The target is a DUF753 domain-containing protein from Bdelloidea.

Target sequence: MCLASASAGWCYQCDSRNPRCGMQIDQTIGIDKTPCNGQCYTYLRKNILYRGCSWEHGFMTAQTTFTAVYEKDGLWLFCDTPLCNSNAAPIMDEILLSILNNP

Starting minibinder sequence: NSPSMMELAREALEFAKELIKKNSKISKKELYEKLKEKFKDRADDPDVKALFASVAKMVKKLAKQQ

Predicted structure:
Amino acid sequence: MCLASASAGWCYQCDSRNPRCGMQIDQTIGIDKTPCNGQCYTYLRKNILYRGCSWEHGFMTAQTTFTAVYEKDGLWLFCDTPLCNSNAAPIMDEILLSILNNP
Amino acid sequence: NSPSMMELAREALEFAKELIKKNSKISKKELYEKLKEKFKDRADDPDVKALFASVAKMVKKLAKQQ
Repeated sequence: MCLASASAGWCYQCDSRNPRCGMQIDQTIGIDKTPCNGQCYTYLRKNILYRGCSWEHGFMTAQTTFTAVYEKDGLWLFCDTPLCNSNAAPIMDEILLSILNNP
Repeated sequence: NSPSMMELAREALEFAKELIKKNSKISKKELYEKLKEKFKDRADDPDVKALFASVAKMVKKLAKQQ
């Protein structure tokens, strides 16, 4: 069985140390973009939010979009349309669900 | 050291749950404002503001399901 590849085409690629790369990217000046044959991600680890292309981190098979994945000591969300990783606010909901499920 | 985002999330959830127990008619907006007041040393951080908005939403949702 062949797994279909999801391809976003382009993703924002930055992290929250750039103040324009926080929970919502409102202005794109100074925000890098990367071609992406995988999915776009948002990734929260140790209070830094990262954005990029899923293949950069070995996620070679498509992940269910908007479903949390816990890997590499952090929380990942994935999406598969161009520049879809502009809004990371849903990651906060997933943090809270994690706490509620593991008190 | 400042609490991690996870530790802040736990504290904010607990505080918001206590608020809704005391005032079941409390709105999401009022919960959000009280969270900012309680944790005012961190409340200017946009990521913390986003967390507080999510906490208020989640606690109100859970209360309606009860």

All structures and binding effects described here come from computer modelling, not from experiments.

## Step 1: positions 10 and 17

The binder substitutions p.Arg10Trp/p.Lys17Asn are predicted to impair binding. Both replace positively charged residues in helix 1, one with a large aromatic ring and the other with a short amide. Neither the starting design nor this variant can be placed reliably on the target, so there are no contacts to explain the decline. The starting design remains the parent, the best design so far and the one on which the next step builds.

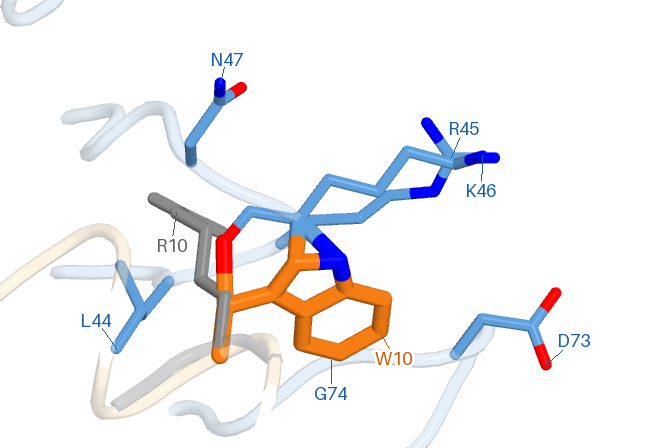
The p.Arg10Trp site near target Leu44, Lys46 and Asn47, with the old binder laid onto the new pose, the old side chain in gray, the new one in orange and target residues in blue. Each close-up shows one of several predicted models, with close polar atoms joined by dashes; the text goes by what most predictions agree on, which may be fewer bonds.

## Step 2: positions 13, 47, 51 and 54

With p.Leu13Val/p.Asp47Gly/p.Leu51Gln/p.Ser54Ala, the modelled interaction gets weaker. The set shortens a hydrophobic side chain in helix 1, while helix 3 loses a charge and a hydroxyl and trades a leucine for a polar residue. The binding arrangement is still uncertain, so the cause cannot be traced, and the parent stays.

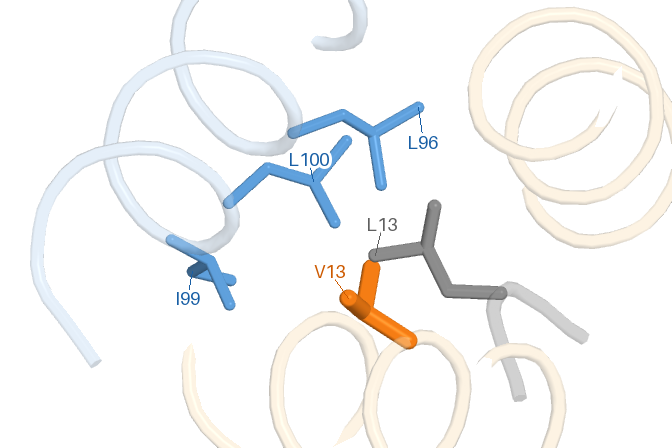
The p.Leu13Val substitution beside target Leu96, Ile99 and Leu100.

## Step 3: positions 6, 9, 13 and 55

Predicted affinity is lower for p.Met6Lys/p.Ala9Lys/p.Leu13Phe/p.Val55Phe. Two positive charges enter helix 1, and helices 1 and 3 each gain an aromatic ring. Again no dependable complex emerges to show which change matters, and none is kept.

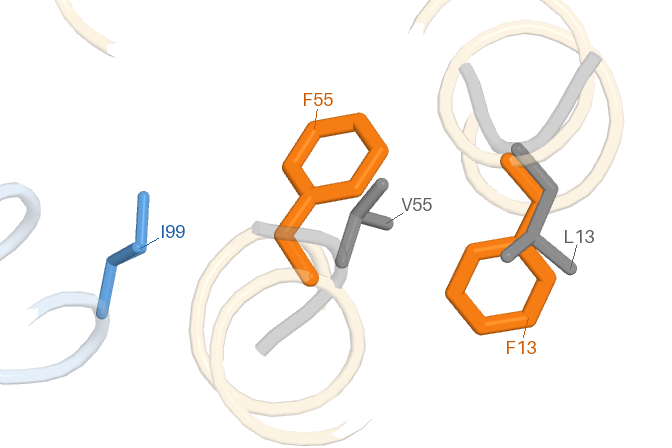
The p.Leu13Phe and p.Val55Phe sites with target Ile99, the old binder laid onto the new pose.

## Step 4: position 46

The single substitution p.Pro46Glu is predicted to be advantageous. The binder now takes up a defined position on the target, yet Glu46, in helix 3, makes no lasting contact with it. The benefit is therefore probably indirect: glutamate restores the backbone NH that proline lacks and allows more backbone freedom, which may help this part of the helix settle. This variant becomes the parent.

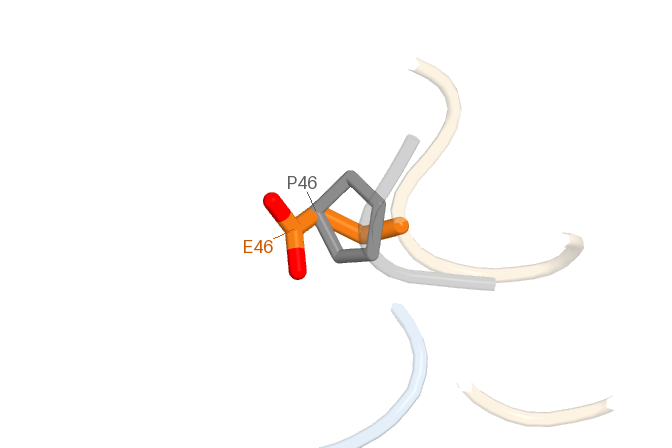
The p.Pro46Glu site, with no target residue close enough to be drawn.

## Step 5: position 50

Introducing p.Ala50Gly is predicted to destabilize the complex. In the parent, the methyl group of Ala50 in helix 3 rests against Met23 in a target loop. Glycine removes that group, and the binder's placement becomes uncertain again. In this background, the small hydrophobic contact or alanine's stronger preference for a helix may be needed. The parent is unchanged.

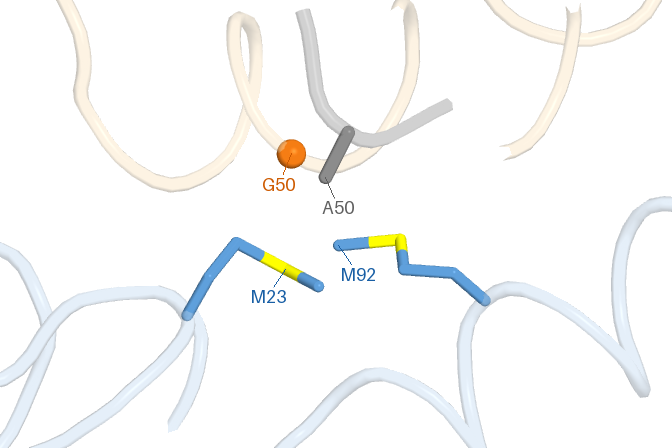
The p.Ala50Gly substitution next to target Met23 and Met92.

## Step 6: positions 47 and 50

The pair p.Asp47Leu/p.Ala50Gly is predicted to improve binding greatly. Asp47 in helix 3 lies against target Met23, putting a charge beside a greasy side chain. Leu47 keeps that contact and also reaches target Ser16, Ile48, Leu49 and Met92, a mostly hydrophobic pocket that suits it far better. Gly50 only grazes target Met23 and Met92, while binder Met5 gains contacts with target Asn47 and Met92.

Since Gly50 alone is predicted to be damaging, the leucine is the likely source of the gain. Whether glycine helps in its company is unknown, as Leu47 is not tried with Ala50. Both substitutions enter the new parent.

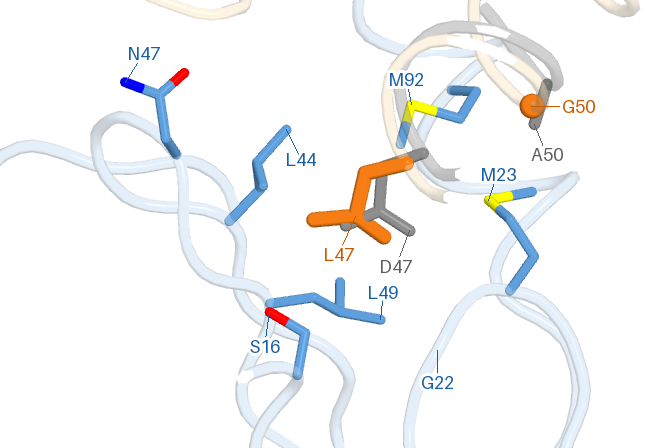
The p.Asp47Leu and p.Ala50Gly substitutions among target Ser16, Met23, Leu49 and Met92.

## Step 7: positions 17 and 55

The combination p.Lys17Met/p.Val55Ala is predicted to be tolerated, with essentially no change. Lys17 in helix 1 only brushes target Leu100, and methionine finds no consistent partner. In helix 3, Ala55 still touches target Leu96 as valine does, which suggests that a methyl group is enough here. With no clear gain, the parent stays.

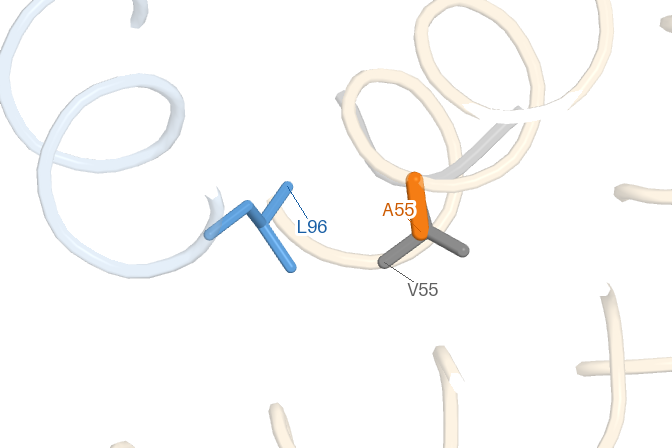
The p.Val55Ala substitution beside target Leu96.

## Step 8: positions 9, 13, 51 and 54

The modelled interaction gets much weaker with p.Ala9Met/p.Leu13Arg/p.Leu51Lys/p.Ser54Met, and the binder loses its defined position. In the parent, all four residues face a helical stretch near the target's C terminus. Binder Ala9 lightly touches target Ile95, Leu96 and Ile99, and binder Leu13 nestles against target Leu96, Ile99 and Leu100. Binder Leu51 and Ser54 both meet target Met92, and the serine also forms a hydrogen bond to target Asp93.

Replacing the leucines puts charges on an oily surface, while the methionines add bulk and remove the serine hydroxyl. Any of these could contribute, and the set is discarded.

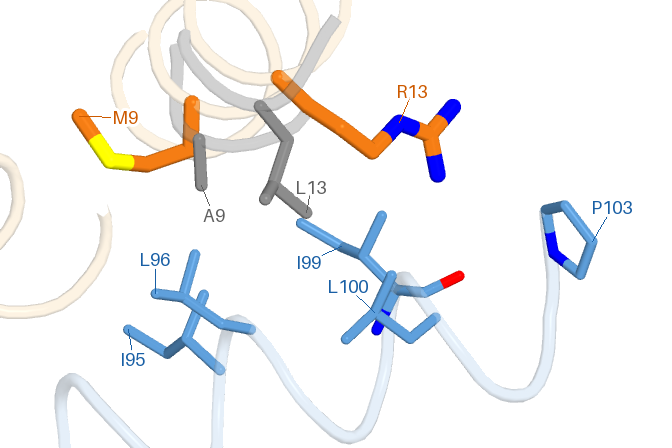
The p.Leu13Arg and p.Ala9Met sites near target Ile95, Leu96, Ile99 and Leu100, with the variant laid onto the parent's pose.

## Step 9: positions 6, 10, 51 and 57

The set p.Met6Ile/p.Arg10Ala/p.Leu51Phe/p.Lys57Glu is predicted to be highly damaging. In helix 1, Met6 sits firmly against target Ile95 and Ile99, which the shorter, branched isoleucine only skims. Ala10 keeps arginine's contact with target Ile99. In helix 3, Phe51 touches target Leu96 as well as Met92.

Glu57 gives up the salt bridge from Lys57 to target Asp93 and brings a like charge near that aspartate. Binder Ser54 also loses its hold on target Met92 and Asp93. These losses plausibly outweigh a new contact between binder Ser4 and target Lys46, though the blame cannot be divided. The parent is retained.

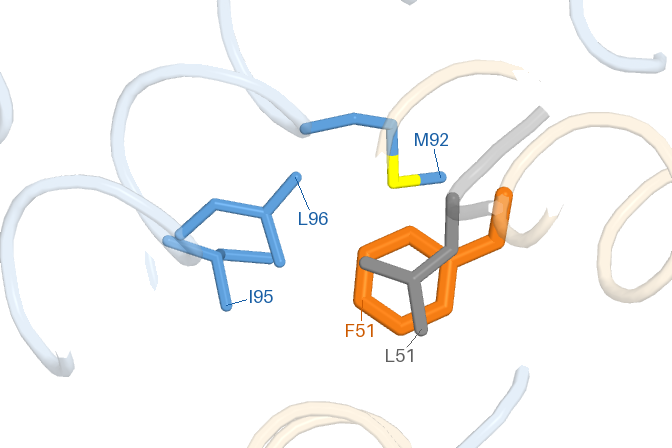
The p.Leu51Phe substitution with target Met92, Ile95 and Leu96.

## Step 10: position 51

On its own, p.Leu51Phe is predicted to impair binding. The ring extends leucine's contact with target Met92 to Ile95 and Leu96, and binder Ser4 again meets target Lys46. However, binder Leu47 slips away from target Ser16 and Ile48, and binder Ser54 from target Met92. The larger side chain seems to gain its contacts at its neighbours' expense, so Leu51 stays. The decline is smaller than in step 9, suggesting that the other substitutions there carry a cost too.

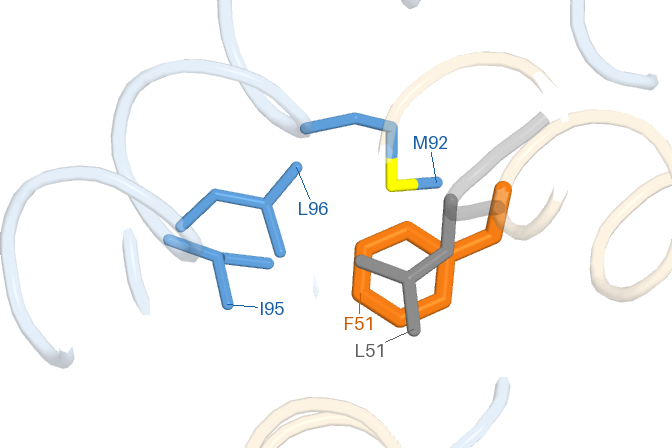
The lone p.Leu51Phe substitution against target Met92, Ile95 and Leu96.

## Step 11: position 47

Predicted affinity is much lower with p.Leu47Tyr. Tyrosine keeps leucine's contacts with target Ser16, Met23, Leu49 and Met92, but loses target Ile48. It adds a hydrogen bond to target Ser16, and binder Glu46 makes another to the backbone of target Met23.

Meanwhile, binder Met5 no longer sits snugly against target Leu44, Asn47 and Met92. The long, rigid ring probably fits the pocket only by shifting the binder, a cost the new hydrogen bonds do not appear to repay. Leu47 is kept.

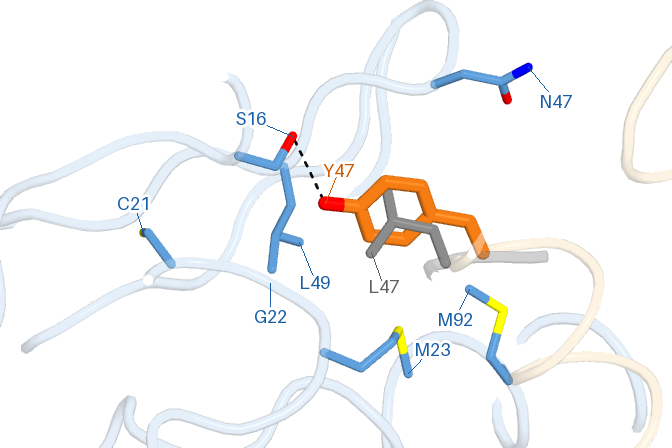
The p.Leu47Tyr substitution surrounded by target Ser16, Met23, Leu49 and Met92.

## Step 12: positions 6, 9, 13 and 47

Together, p.Met6Ser/p.Ala9Asp/p.Leu13Ala/p.Leu47Tyr are predicted to destabilize the complex severely, leaving no reliable placement. Ser6 and Ala13 strip away much of the hydrophobic surface that helix 1 offers to target Ile95, Leu96, Ile99 and Leu100, and Asp9 puts a charge beside the same patch. Tyr47 already brings a large predicted penalty alone, so the share of the helix 1 changes is unclear. Nothing is carried forward.

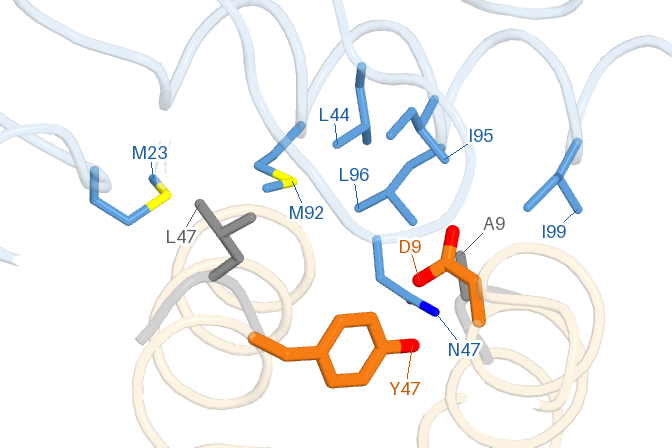
The p.Leu47Tyr and p.Ala9Asp sites near target Met23, Met92, Ile95 and Leu96, with the variant laid onto the parent's pose.

## Step 13: position 58

The substitution p.Met58Ile leaves predicted affinity about the same. Met58 in helix 3 stretches across target Leu96, Leu97 and Leu100. Isoleucine keeps Leu96 and touches target Asp93, but loses the other leucines. This position appears to allow some variety in hydrophobic shape, although the parent keeps its methionine.

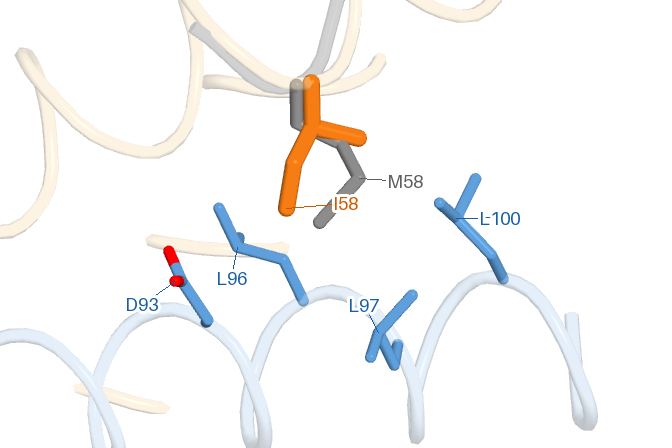
The p.Met58Ile substitution near target Asp93, Leu96, Leu97 and Leu100.

## Step 14: positions 13 and 51

The pair p.Leu13Val/p.Leu51Pro is predicted to impair binding sharply, and the complex is no longer well defined. Valine has less reach than Leu13 toward target Leu96, Ile99 and Leu100. Proline replaces the leucine lying on target Met92 and may also distort helix 3, since it cannot donate a backbone hydrogen bond. The two effects cannot be separated, and both leucines remain.

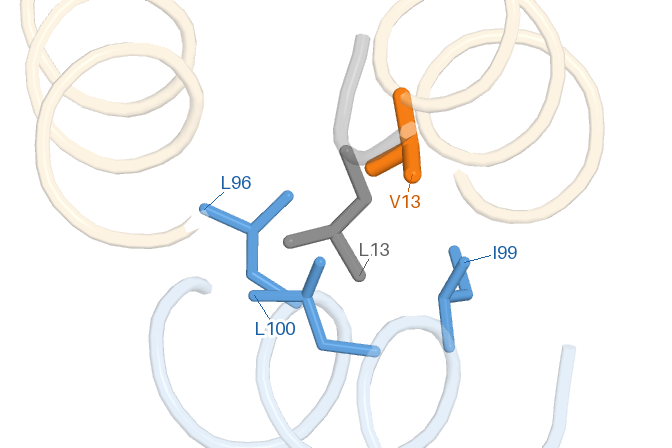
The p.Leu13Val substitution facing target Leu96, Ile99 and Leu100.

## Step 15: positions 4, 54, 55 and 62

With p.Ser4Asp/p.Ser54Ile/p.Val55Trp/p.Leu62Val, the modelled interaction gets far weaker. Asp4, in the binder's opening loop, only grazes target Lys46. In helix 3, Ile54 touches target Ala89 and Met92 but cannot make serine's hydrogen bond to target Asp93. Trp55 spreads from target Leu96 to Ile99, while Val62 loses leucine's contact with target Leu100.

Elsewhere, binder Met5 trades target Met92 for Lys46, binder Leu13 leaves target Leu96, and the hydrogen bond from binder Arg42 to target Asn47 disappears. Such scattered losses suggest that added bulk in helix 3 displaces the binder, though no single substitution is isolated. The parent stays.

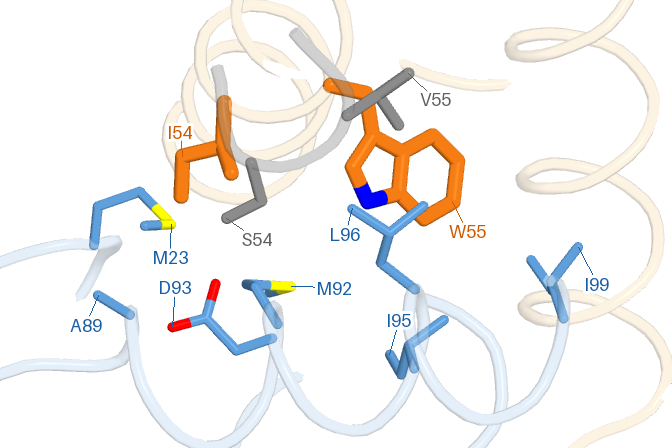
The p.Ser54Ile and p.Val55Trp substitutions beside target Ala89, Met92, Asp93, Leu96 and Ile99.

## Step 16: positions 5 and 57

The conservative pair p.Met5Leu/p.Lys57Arg is predicted to be neutral. Leu5 in helix 1 gives up methionine's contact with target Met92 but still rests on target Leu44 and Asn47. Its hydrogen bonds to target Lys46 and Asn47 survive, as expected for bonds made through the binder's backbone. Arg57 preserves the salt bridge to target Asp93, which binder Met58 now also touches. The parent is not replaced.

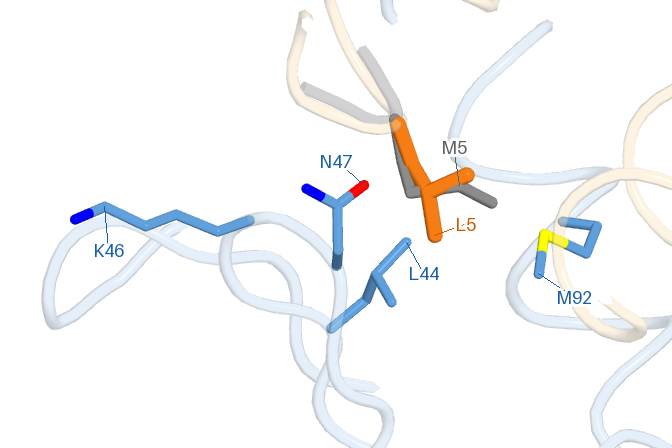
The p.Met5Leu substitution with target Leu44, Lys46, Asn47 and Met92.

## Step 17: positions 5, 14, 17 and 55

The set p.Met5Leu/p.Glu14Pro/p.Lys17Met/p.Val55Ala is predicted to stabilize the complex. Leu5 behaves as in step 16, Met17 brushes target Leu100 as lysine does, and Ala55 stays against target Leu96. Position 14 in helix 1 has no persistent target contact as either glutamate or proline. The gains appear at the binder's N terminus, where the backbone of Pro3 forms a hydrogen bond to target Asn47 and Ser4 settles against target Lys46.

Pro14 is the only substitution not already seen in a neutral pair, and it might subtly reshape helix 1. It is never tested alone, however, so the benefit could equally come from the combination. All four pass into the new parent.

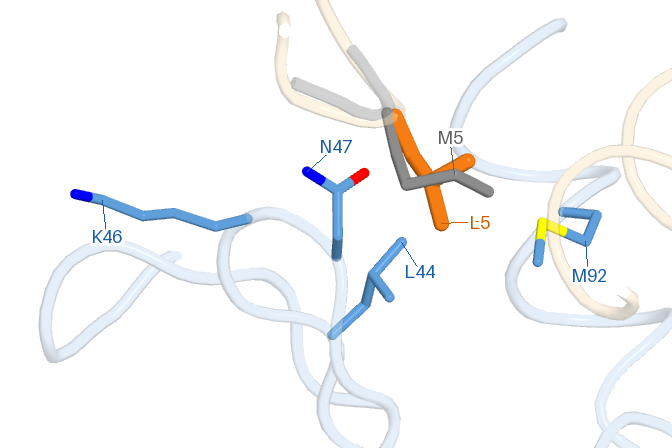
The p.Met5Leu site in this variant, alongside target Leu44, Lys46, Asn47 and Met92.

## Step 18: positions 4, 5, 51 and 55

Predicted affinity falls steeply with p.Ser4Thr/p.Leu5Pro/p.Leu51Pro/p.Ala55Leu, and the binder has no dependable placement. Pro5 lacks a backbone NH, which could break the hydrogen bonding to target Lys46 and Asn47. Pro51 removes the leucine that now touches target Met92 and Leu96, and it may bend helix 3. Thr4 and Leu55 add bulk beside target Lys46 and Leu96, respectively. The prolines are plausible but unproven culprits, and the parent is retained.

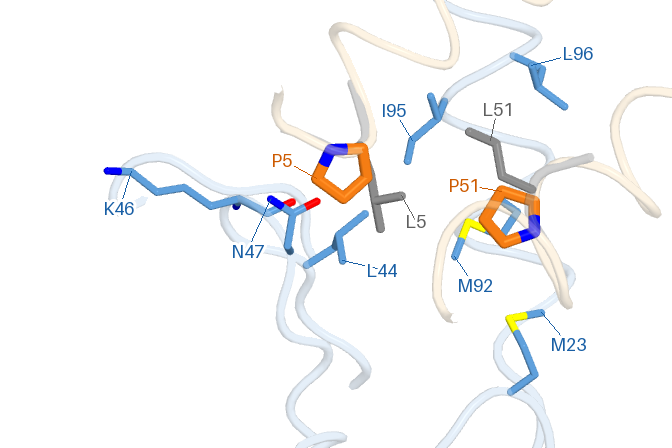
The p.Leu5Pro and p.Leu51Pro sites near target Leu44, Lys46, Asn47, Met92 and Leu96, with the variant laid onto the parent's pose.

## Step 19: positions 9, 47, 55 and 57

The set p.Ala9Leu/p.Leu47Gln/p.Ala55Gly/p.Lys57Leu is predicted to be very damaging, again with no well-defined complex. Gln47 puts a polar amide into the mostly hydrophobic pocket around target Met23, Leu49 and Met92. Leu9 may crowd target Ile95, Leu96 and Ile99, and Gly55 removes the methyl group resting on target Leu96. Leu57 drops a charge that, in this parent, only lightly touches target Asp93. The individual costs are unknown, and none of these substitutions is kept.

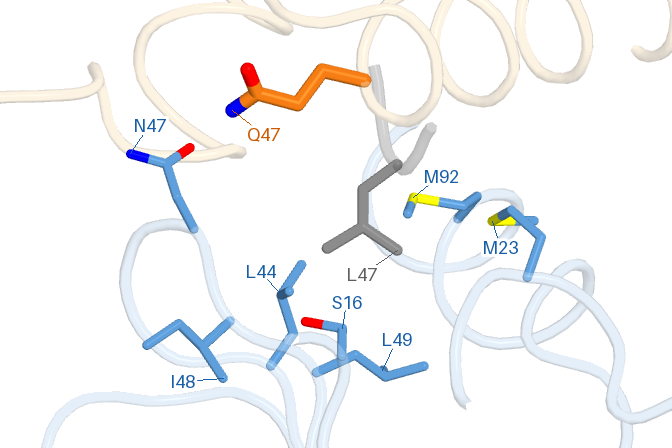
The p.Leu47Gln site among target Ser16, Met23, Ile48, Leu49 and Met92, with the variant laid onto the parent's pose.

## What this target wants from a binder

The best design overall comes from step 17. It differs from the start by p.Met5Leu/p.Glu14Pro/p.Lys17Met/p.Pro46Glu/p.Asp47Leu/p.Ala50Gly/p.Val55Ala, and has a confidently modelled interface and much higher predicted affinity.

Final sequence: NSPSLMELAREALPFAMELIKKNSKISKKELYEKLKEKFKDRADDELVKGLFASAAKMVKKLAKQQ

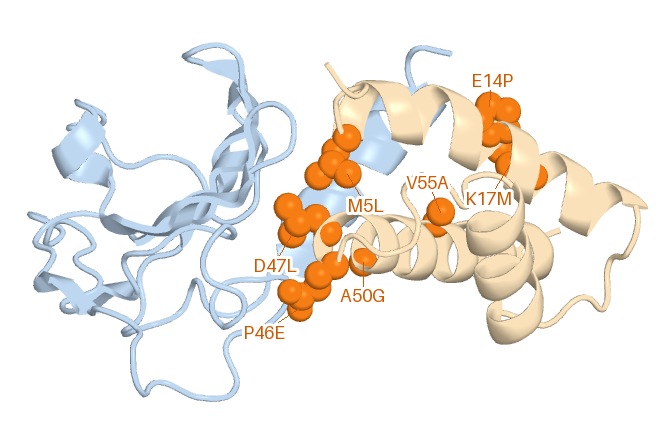
The final complex, with the target in pale blue, the binder in pale orange and the side chains that differ from the start as orange spheres.

Above all, the predictions favor leucine at binder position 47, in the pocket formed by target Ser16, Met23, Ile48, Leu49 and Met92. Tyrosine fares much worse there despite added hydrogen bonds. Just before it, glutamate is preferred to proline at position 46.

They also favor a well-fitted hydrophobic face along the target's helical stretch from Met92 to Leu100. Binder helix 1 supplies Met6 and Leu13, with Arg10 lying against target Ile99, and helix 3 supplies Leu51, Met58 and Leu62. Isoleucine is tolerated at 58, and a small residue appears sufficient at 55. Binder Ser54 offers a hydrogen bond to target Asp93, and lysine or arginine at 57 suits that same negative charge.

At the binder's N terminus, the favored arrangement has leucine or methionine at position 5 against target Leu44, and backbone hydrogen bonds from Pro3 and Leu5 to the target's Lys46–Asn47 loop. Binder Arg42 adds a hydrogen bond to target Asn47.

The predictions argue most directly against tyrosine at 47 and phenylalanine at 51. With less certainty, because the changes come in groups, they also disfavor charged or polar residues on the hydrophobic face, added bulk at 9, 54 and 55, shorter side chains at 6, 13 and 62, a negative charge at 57, and proline at 5 or 51.